Substitutions in a nanobody modelled against a DivIVA domain-containing protein

The target was a DivIVA domain-containing protein from Streptomycetaceae: MADDFRGFEIARRGYDRAQVDDYLARLSTGTPHGTPPVFDIVRRGYDRTQVDARIAQLLNGGAGR

The starting binder was this nanobody: EVQLVESGGGLVQAGDSLRLSCTASGRSISTRNVAWFRQAPGKEREFVSVILSRFDATDYADSVRGRFSISADSAKNTVYLQMNSLKPEDTAVYYCAVDEKSRGVLVRNEDGYDHWGQGTQVTVSS

The predicted pose of the binder on its target:
């Protein structure tokens, strides 16, 4: 991976993994992202803090030309 | 700790409008999901609407879309739910809730919410 991303930890009350994976795939293709995504909270999902930080990083990194 | 106080509930007739308020203390709500949920007697608590006001982002349950409108006044640390064209099926205790964790993501299910108000009763008679 170009940015050395290592994935997300699994946490209780985390984001639905499939929903997060799908959204991040759309970001990598340059899909417009003017509105916040909607993720379900599940008993075993991606850590919300890590996902939120990654989304913010990708949105800023896309602007860093 | 965040404390939430709902107000504005009451008894109204079908077709009427009502505005609920949720005032938070202890923490700014502008960067957090604030949502309304409702629970009718004998039923599970259900999502009504959510706002993430820093992003001007909102969402609604299908059953209320077009009739209810959520908004915020950040200066008053308050979220409003304007309920128009009320139906007997809207009768429930309405709860305000805050998601302390998510940032920049809308959350619709109750498992994402950490703090809850005590609720305000809305009764819509036919």
């Amino acid at each position: 991976m170009a940015d050395d991303f290592r994935g997300f930890e699994i946490a209780r009350r985390g984001y639905d993994r499939a929903q997060v994976d799908d959204y991040l795939a759309r970001l990598s293709t340059g899909t417009p992202h003017g509105t916040p995504p909607v993720f379900d909270i599940v008993r075993r999902g991606y850590d919300r803090t890590q996902v939120d930080a990654r989304i913010a990083q990708l949105l800023n990194g896309g602007a860093g030309r | 700790e965040v404390q939430l106080v709902e107000s504005g509930g009451g008894l109204v007739q079908a077709g009427d409008s009502l505005r609920l308020s949720c005032t938070a203390s202890g923490r700014s709500i502008s960067t957090r999901n604030v949502a309304w949920f409702r629970q009718a007697p004998g039923k599970e608590r259900e999502f009504v609407s959510v706002i993430l006001s820093r992003f001007d982002a909102t969402d609604y349950a299908d059953s209320v879309r077009g009739r209810f409108s959520i908004s915020a006044d950040s200066a008053k640390n308050t979220v409003y739910l304007q309920m128009n064209s009320l139906k007997p099926e809207d009768t429930a205790v309405y709860y305000c809730a805050v998601d302390e964790k998510s940032r920049g993501v809308l959350v619709r299910n109750e498992d994402g919410y950490d703090h809850w108000g005590q609720g305000t009763q809305v009764t819509v008679s036919s």

The site combined a target loop, from Pro36 to Ile41, with nearby Tyr15 and the helical residues Arg48 and Asp52. From the binder's CDR2, Leu52, Phe55 and Ala57 gathered around target Pro36. Its CDR3 ran along the target loop and also reached the helix. Both chains are numbered sequentially, without an antibody scheme, and every substitution was in the binder. All the structures, and every gain, loss or tie described here, came from computation rather than measurement.

We began with p.Arg108Ile, which was predicted to destabilize the complex severely. The arginine had lain against target Val38, and with isoleucine the model found no reliable pose. A hydrophobic side chain might seem a natural partner for valine, but a short, branched one perhaps could not replace arginine's long, flexible stem.

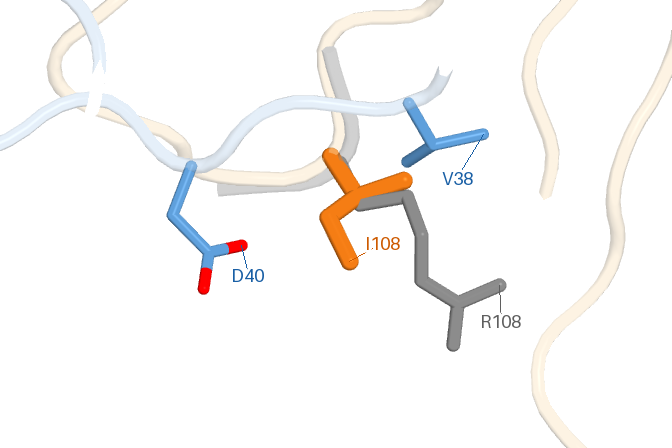
The p.Arg108Ile variant is overlaid on the earlier pose near target Val38 and Asp40, with the old side chain gray, the new one orange and target residues blue. In every panel, a dashed line is a polar contact in that particular model; a bond that most other predictions lack is treated as absent in the text.

Round two combined p.Leu52Glu with p.Asn109Gln, and predicted affinity was much lower. Binder Gln109 preserved asparagine's hydrogen bond to the backbone of target Ile41 and also touched target Asp40. Binder Glu52, however, lost leucine's contact with target Pro36. A carboxylate suits a proline ring poorly, although the pairing left the cause unsettled.

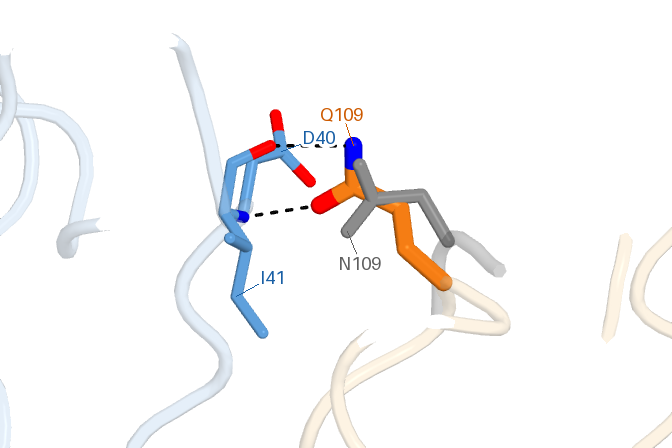
The p.Asn109Gln substitution is shown with target Asp40 and Ile41.

Next came p.Val107Ile, which underperformed in silico. Valine had rested on target Ile41, and isoleucine kept that contact while reaching target Tyr15 too. The extra contact did not explain the loss, though space here may have been tight.

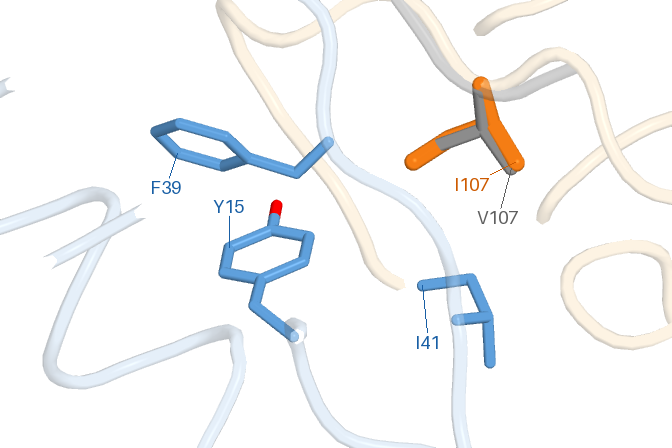
The p.Val107Ile substitution is shown with target Tyr15, Phe39 and Ile41.

With p.Asp99Asn and p.Gly104Ala together, predicted affinity was essentially unchanged. Neutralizing binder Asp99 removed its salt bridge to target Arg48. Meanwhile binder position 104, which had only grazed target Pro36 and Pro37, now nestled against target Ile55 and Ala56 and made a backbone hydrogen bond to target Asp52. A gain may have offset a loss, and neither substitution was kept.

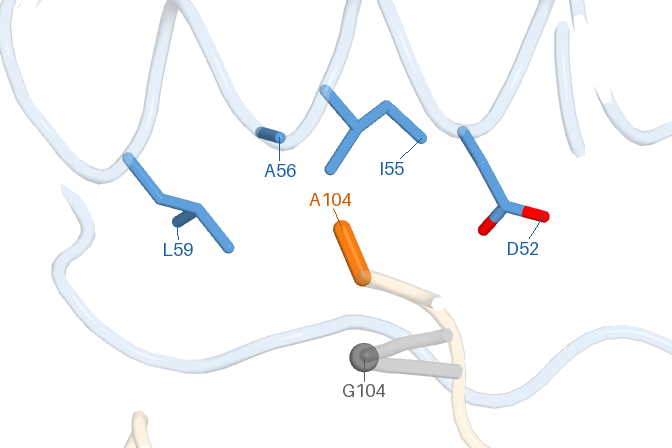
The p.Gly104Ala substitution is shown with target Asp52, Ile55, Ala56 and Leu59.

In round five, p.Leu52Asp made the nanobody far less likely to bind, by the model. Leucine had covered target Pro36, whereas the aspartate variant could not be placed with confidence. Taken with the earlier glutamate, this suggested that the proline favored a nonpolar neighbor here over an acid.

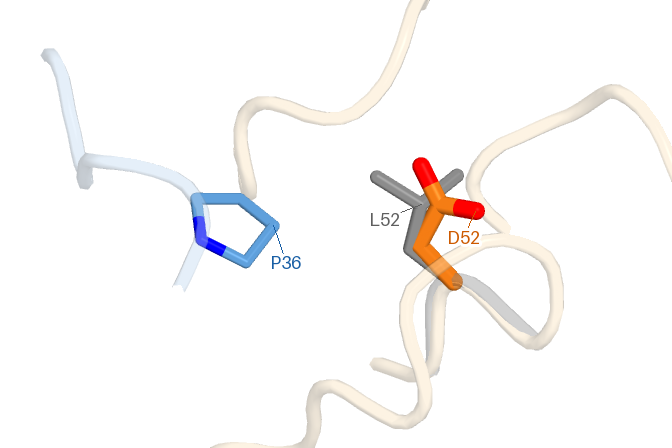
The p.Leu52Asp variant is overlaid on the earlier pose beside target Pro36.

Pairing p.Ala57Leu with p.Leu106Ile greatly weakened the modelled interaction, leaving no dependable pose. Binder Ala57 had touched target Pro36, while binder Leu106 had leaned on target Val38 and formed backbone-to-backbone hydrogen bonds with target Pro37 and Phe39. Added bulk at the first position or branching near the backbone at the second could have been responsible.

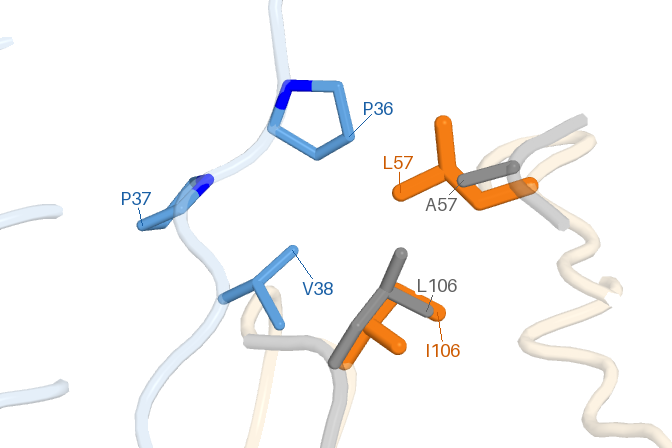
The p.Leu106Ile and p.Ala57Leu substitutions are shown with target Pro36, Pro37 and Val38.

Round seven brought p.Phe55Arg and p.Lys101Arg, and the variant underperformed badly in silico. Its placement was uncertain. The phenylalanine had lain on target Pro36, a favorable pairing of rings, and the lysine against target Arg48. Losing the aromatic face was a plausible cause, but the two effects could not be separated.

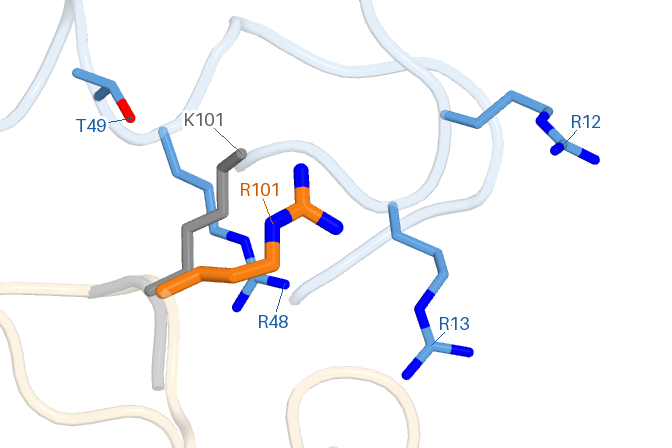
The p.Lys101Arg substitution is shown with target Arg12, Arg13, Arg48 and Thr49.

After p.Ser102Trp, predicted affinity fell sharply. The small serine had hydrogen-bonded to target Tyr15 and Arg48, and no convincing complex emerged with tryptophan. The large indole probably did not fit between them.

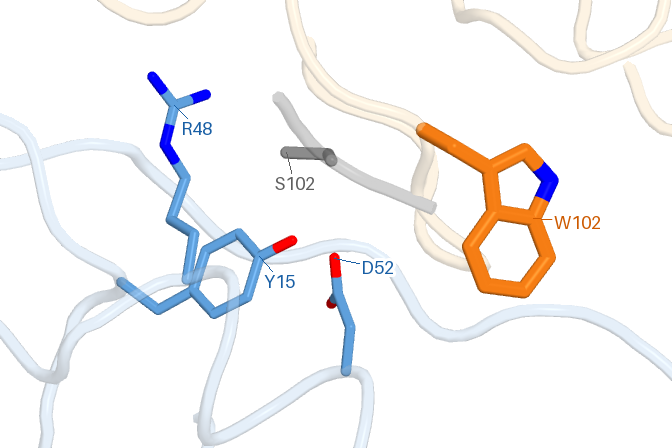
The p.Ser102Trp variant is overlaid on the earlier pose among target Tyr15, Arg48 and Asp52.

In round nine, p.Leu106Ile with p.Asn109Phe was predicted to be strongly destabilizing, again without a trustworthy pose. Phenylalanine lacks the amide through which asparagine could bond to the backbone of target Ile41. Isoleucine, in place of the leucine on target Val38, had now appeared in two poor variants, though never alone.

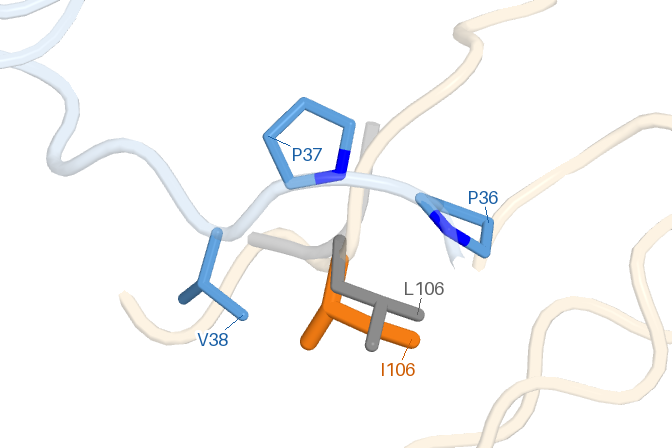
The p.Leu106Ile substitution is overlaid on the earlier pose beside target Pro36, Pro37 and Val38.

Round ten joined p.Leu106Met to p.Asp111Trp, and the pair outperformed the starting design in silico. Methionine retained the backbone bonds to target Pro37 and Phe39 and the contact with target Val38. Tryptophan took over aspartate's place against target Ile41, offering that hydrophobic residue a broad ring in place of a charge. Either could have helped, and both were carried forward in the new best design so far.

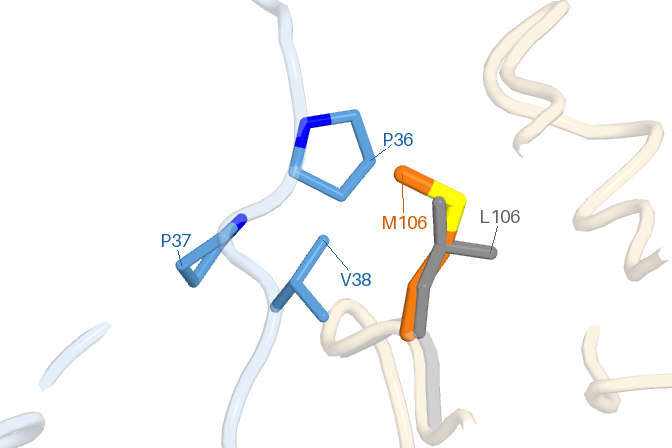
The p.Leu106Met substitution is shown with target Pro36, Pro37 and Val38.

On that background, p.Asn109Ser made the modelled interaction much weaker. Serine still touched target Ile41 but lost the hydrogen bond to its backbone, and binder Trp111 moved from that residue to target Arg13. In this setting, the shorter side chain seemed to loosen the hold around the isoleucine.

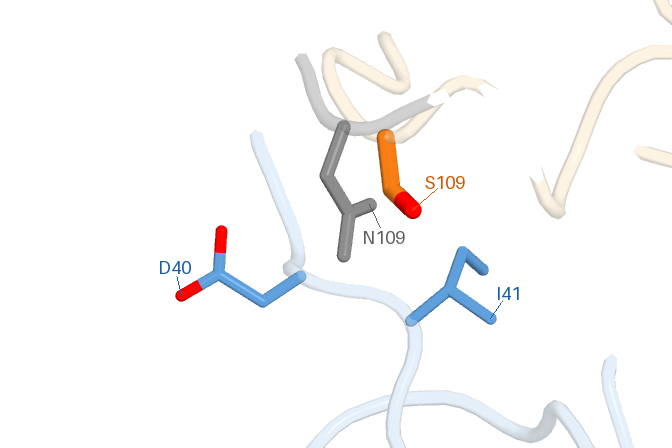
The p.Asn109Ser substitution is shown with target Asp40 and Ile41.

With p.Phe55Tyr and p.Val107Thr, predicted affinity was lower than for the best design so far. Tyrosine stayed on target Pro36, and threonine kept valine's contact with target Ile41 while adding a hydrogen bond to the backbone of target Phe39. Elsewhere, binder Ser102 lost its bond to target Arg48 and binder Arg108 left target Val38, which may have outweighed the addition.

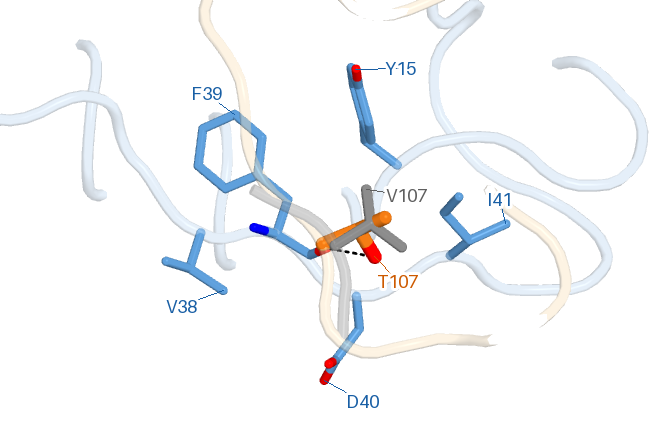
The p.Val107Thr substitution is shown with target Tyr15, Val38, Phe39, Asp40 and Ile41.

The combination of p.Val107Trp and p.Asn109Ile was far less likely to bind, by the model, and had no settled pose. Both original residues had touched target Ile41. Tryptophan may have crowded it, and isoleucine had no polar side-chain group to offer its backbone.

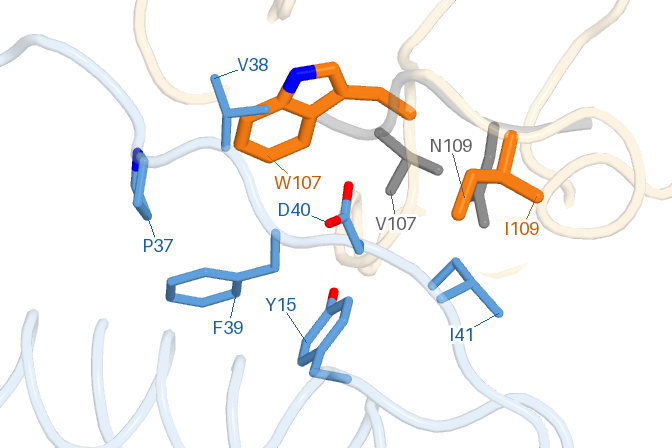
The p.Val107Trp and p.Asn109Ile variant is overlaid on the earlier pose with target Tyr15 and Pro37 through Ile41.

In round fourteen, p.Phe55Tyr with p.Val107Ala fell far short of the best design so far in silico. The model could not dock it reliably. Tyrosine had already proved able to sit on target Pro36, so suspicion fell on alanine, perhaps too small to replace valine against target Ile41.

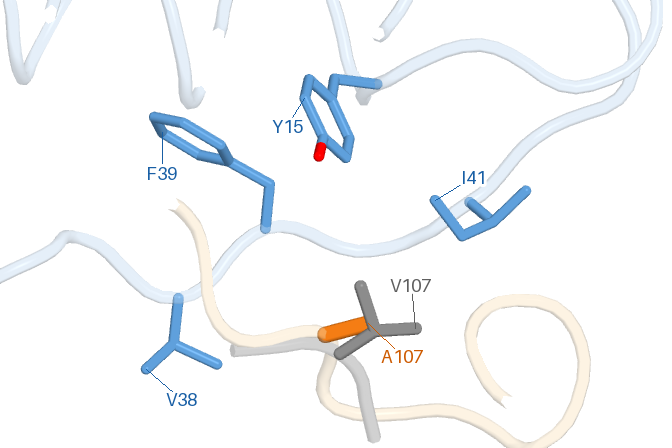
The p.Val107Ala substitution is shown with target Tyr15, Val38, Phe39 and Ile41.

Then p.Phe55Tyr was tried alone, and predicted affinity stayed about level. Either ring lay on target Pro36, and the hydroxyl brought no evident benefit, so phenylalanine remained. This pointed to binder position 107 as the likelier source of the losses in rounds twelve and fourteen.

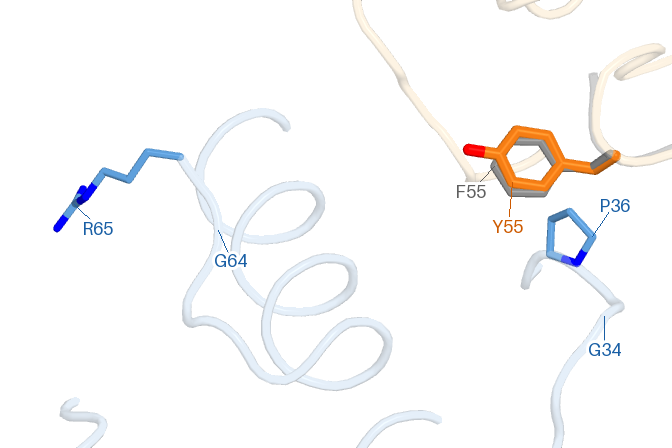
The p.Phe55Tyr substitution is shown with target Gly34, Pro36, Gly64 and Arg65.

Together, p.Val107Asp and p.Gly112Ile were predicted to destabilize the complex heavily, and no credible pose remained. Aspartate put a charge where valine had met target Ile41. Isoleucine added bulk where glycine had only brushed target Ile41 and Arg48. Either might have disrupted the fit.

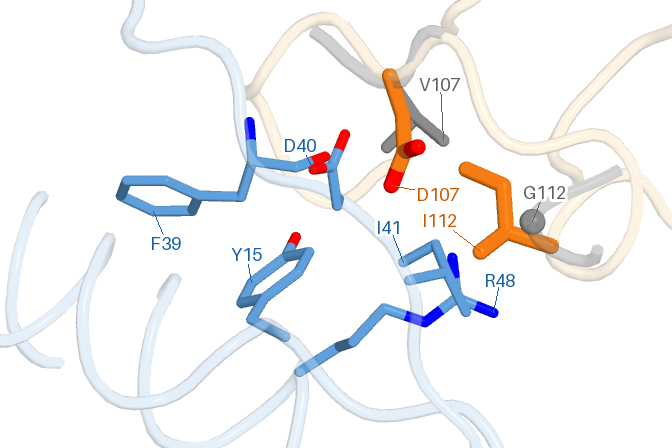
The p.Val107Asp and p.Gly112Ile variant is overlaid on the earlier pose with target Tyr15, Phe39, Asp40, Ile41 and Arg48.

Round seventeen combined p.Val107Thr with p.Asn109Ser, and the modelled interaction got stronger. Threonine again bonded to the backbone of target Phe39, and this time serine preserved asparagine's bond to the backbone of target Ile41. Binder Arg103 gained a salt bridge to target Asp52 while approaching the like-charged target Arg48, and binder Asp99 lost its bridge to that arginine. Each substitution had appeared in a poorer variant, so their value seemed to depend on each other. Both entered the best design so far.

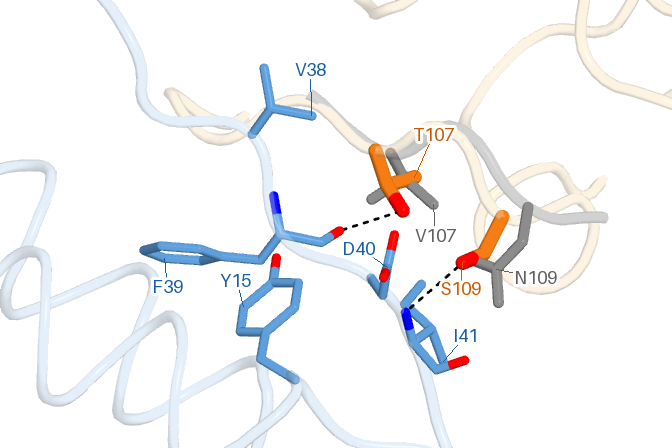
The p.Val107Thr and p.Asn109Ser substitutions are shown with target Tyr15, Val38, Phe39, Asp40 and Ile41.

Adding p.Gly104Thr raised predicted affinity, and it was kept. Glycine had scarcely met target Pro36 and Pro37, whereas threonine rested on target Ala56 and hydrogen-bonded to both the side chain and backbone of target Asp52. Binder Val105 also engaged that aspartate, and binder Asp99 regained its bridge to target Arg48. Like alanine earlier, threonine reached the helix, and its hydroxyl probably helped secure it there.

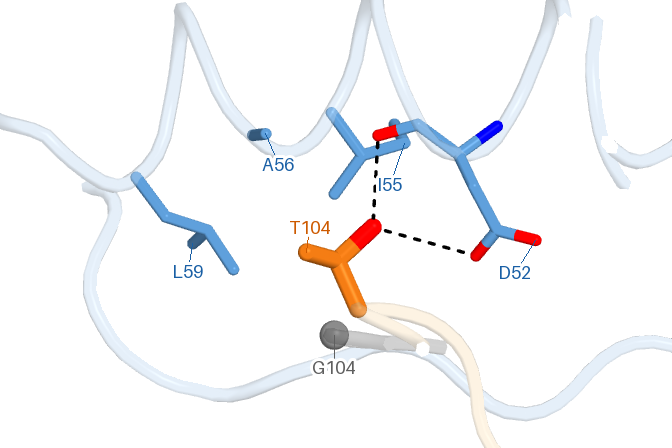
The p.Gly104Thr substitution is shown with target Asp52, Ile55, Ala56 and Leu59.

That variant was the best overall, with a confidently modelled interface, and it far outperformed the start in silico. It carried p.Gly104Thr, p.Leu106Met, p.Val107Thr, p.Asn109Ser and p.Asp111Trp, all in CDR3: EVQLVESGGGLVQAGDSLRLSCTASGRSISTRNVAWFRQAPGKEREFVSVILSRFDATDYADSVRGRFSISADSAKNTVYLQMNSLKPEDTAVYYCAVDEKSRTVMTRSEWGYDHWGQGTQVTVSS

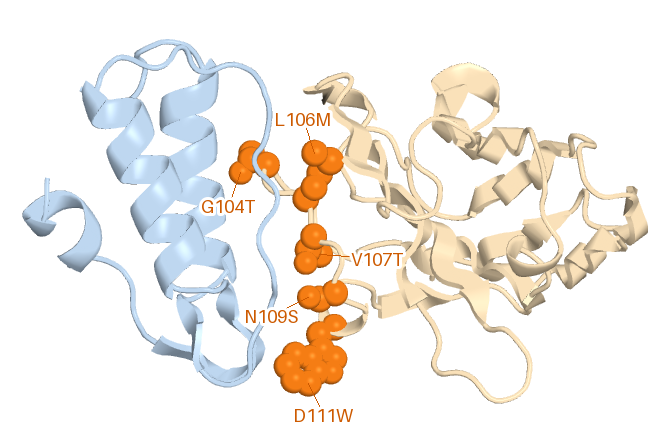
The whole final complex is shown with the target pale blue, the binder pale orange and the side chains that differ from the start as orange spheres.

So what did the predictions favor? At target Pro36, they favored a nonpolar cluster of binder Leu52, Ala57 and an aromatic ring at 55. Along the target loop, they favored backbone pairing through binder position 106, with methionine lying on target Pro36 and Val38. Around target Ile41, the preferred arrangement was binder Thr107 together with Ser109, which in the final model touched the isoleucine without its earlier hydrogen bond. Binder Trp111, introduced alongside the methionine, spread over target Arg13, Ile41, Val42 and Arg43. At the helix, the predictions favored a small hydroxyl-bearing residue at binder 104 facing target Asp52, supported by salt bridges from binder Arg103 to that aspartate and from binder Asp99 to target Arg48.

They argued against an acid at binder position 52, tryptophan at 102, isoleucine at 108, and side chains larger or smaller than valine and threonine at 107. Isoleucine at 106, arginine at 55, aspartate at 107 and bulky hydrophobic residues at 109 looked unfavorable too, though only in combinations. Above all, they favored judging neighboring CDR3 substitutions together, since serine at 109 was predicted to be costly beside valine yet belonged to the best design beside threonine.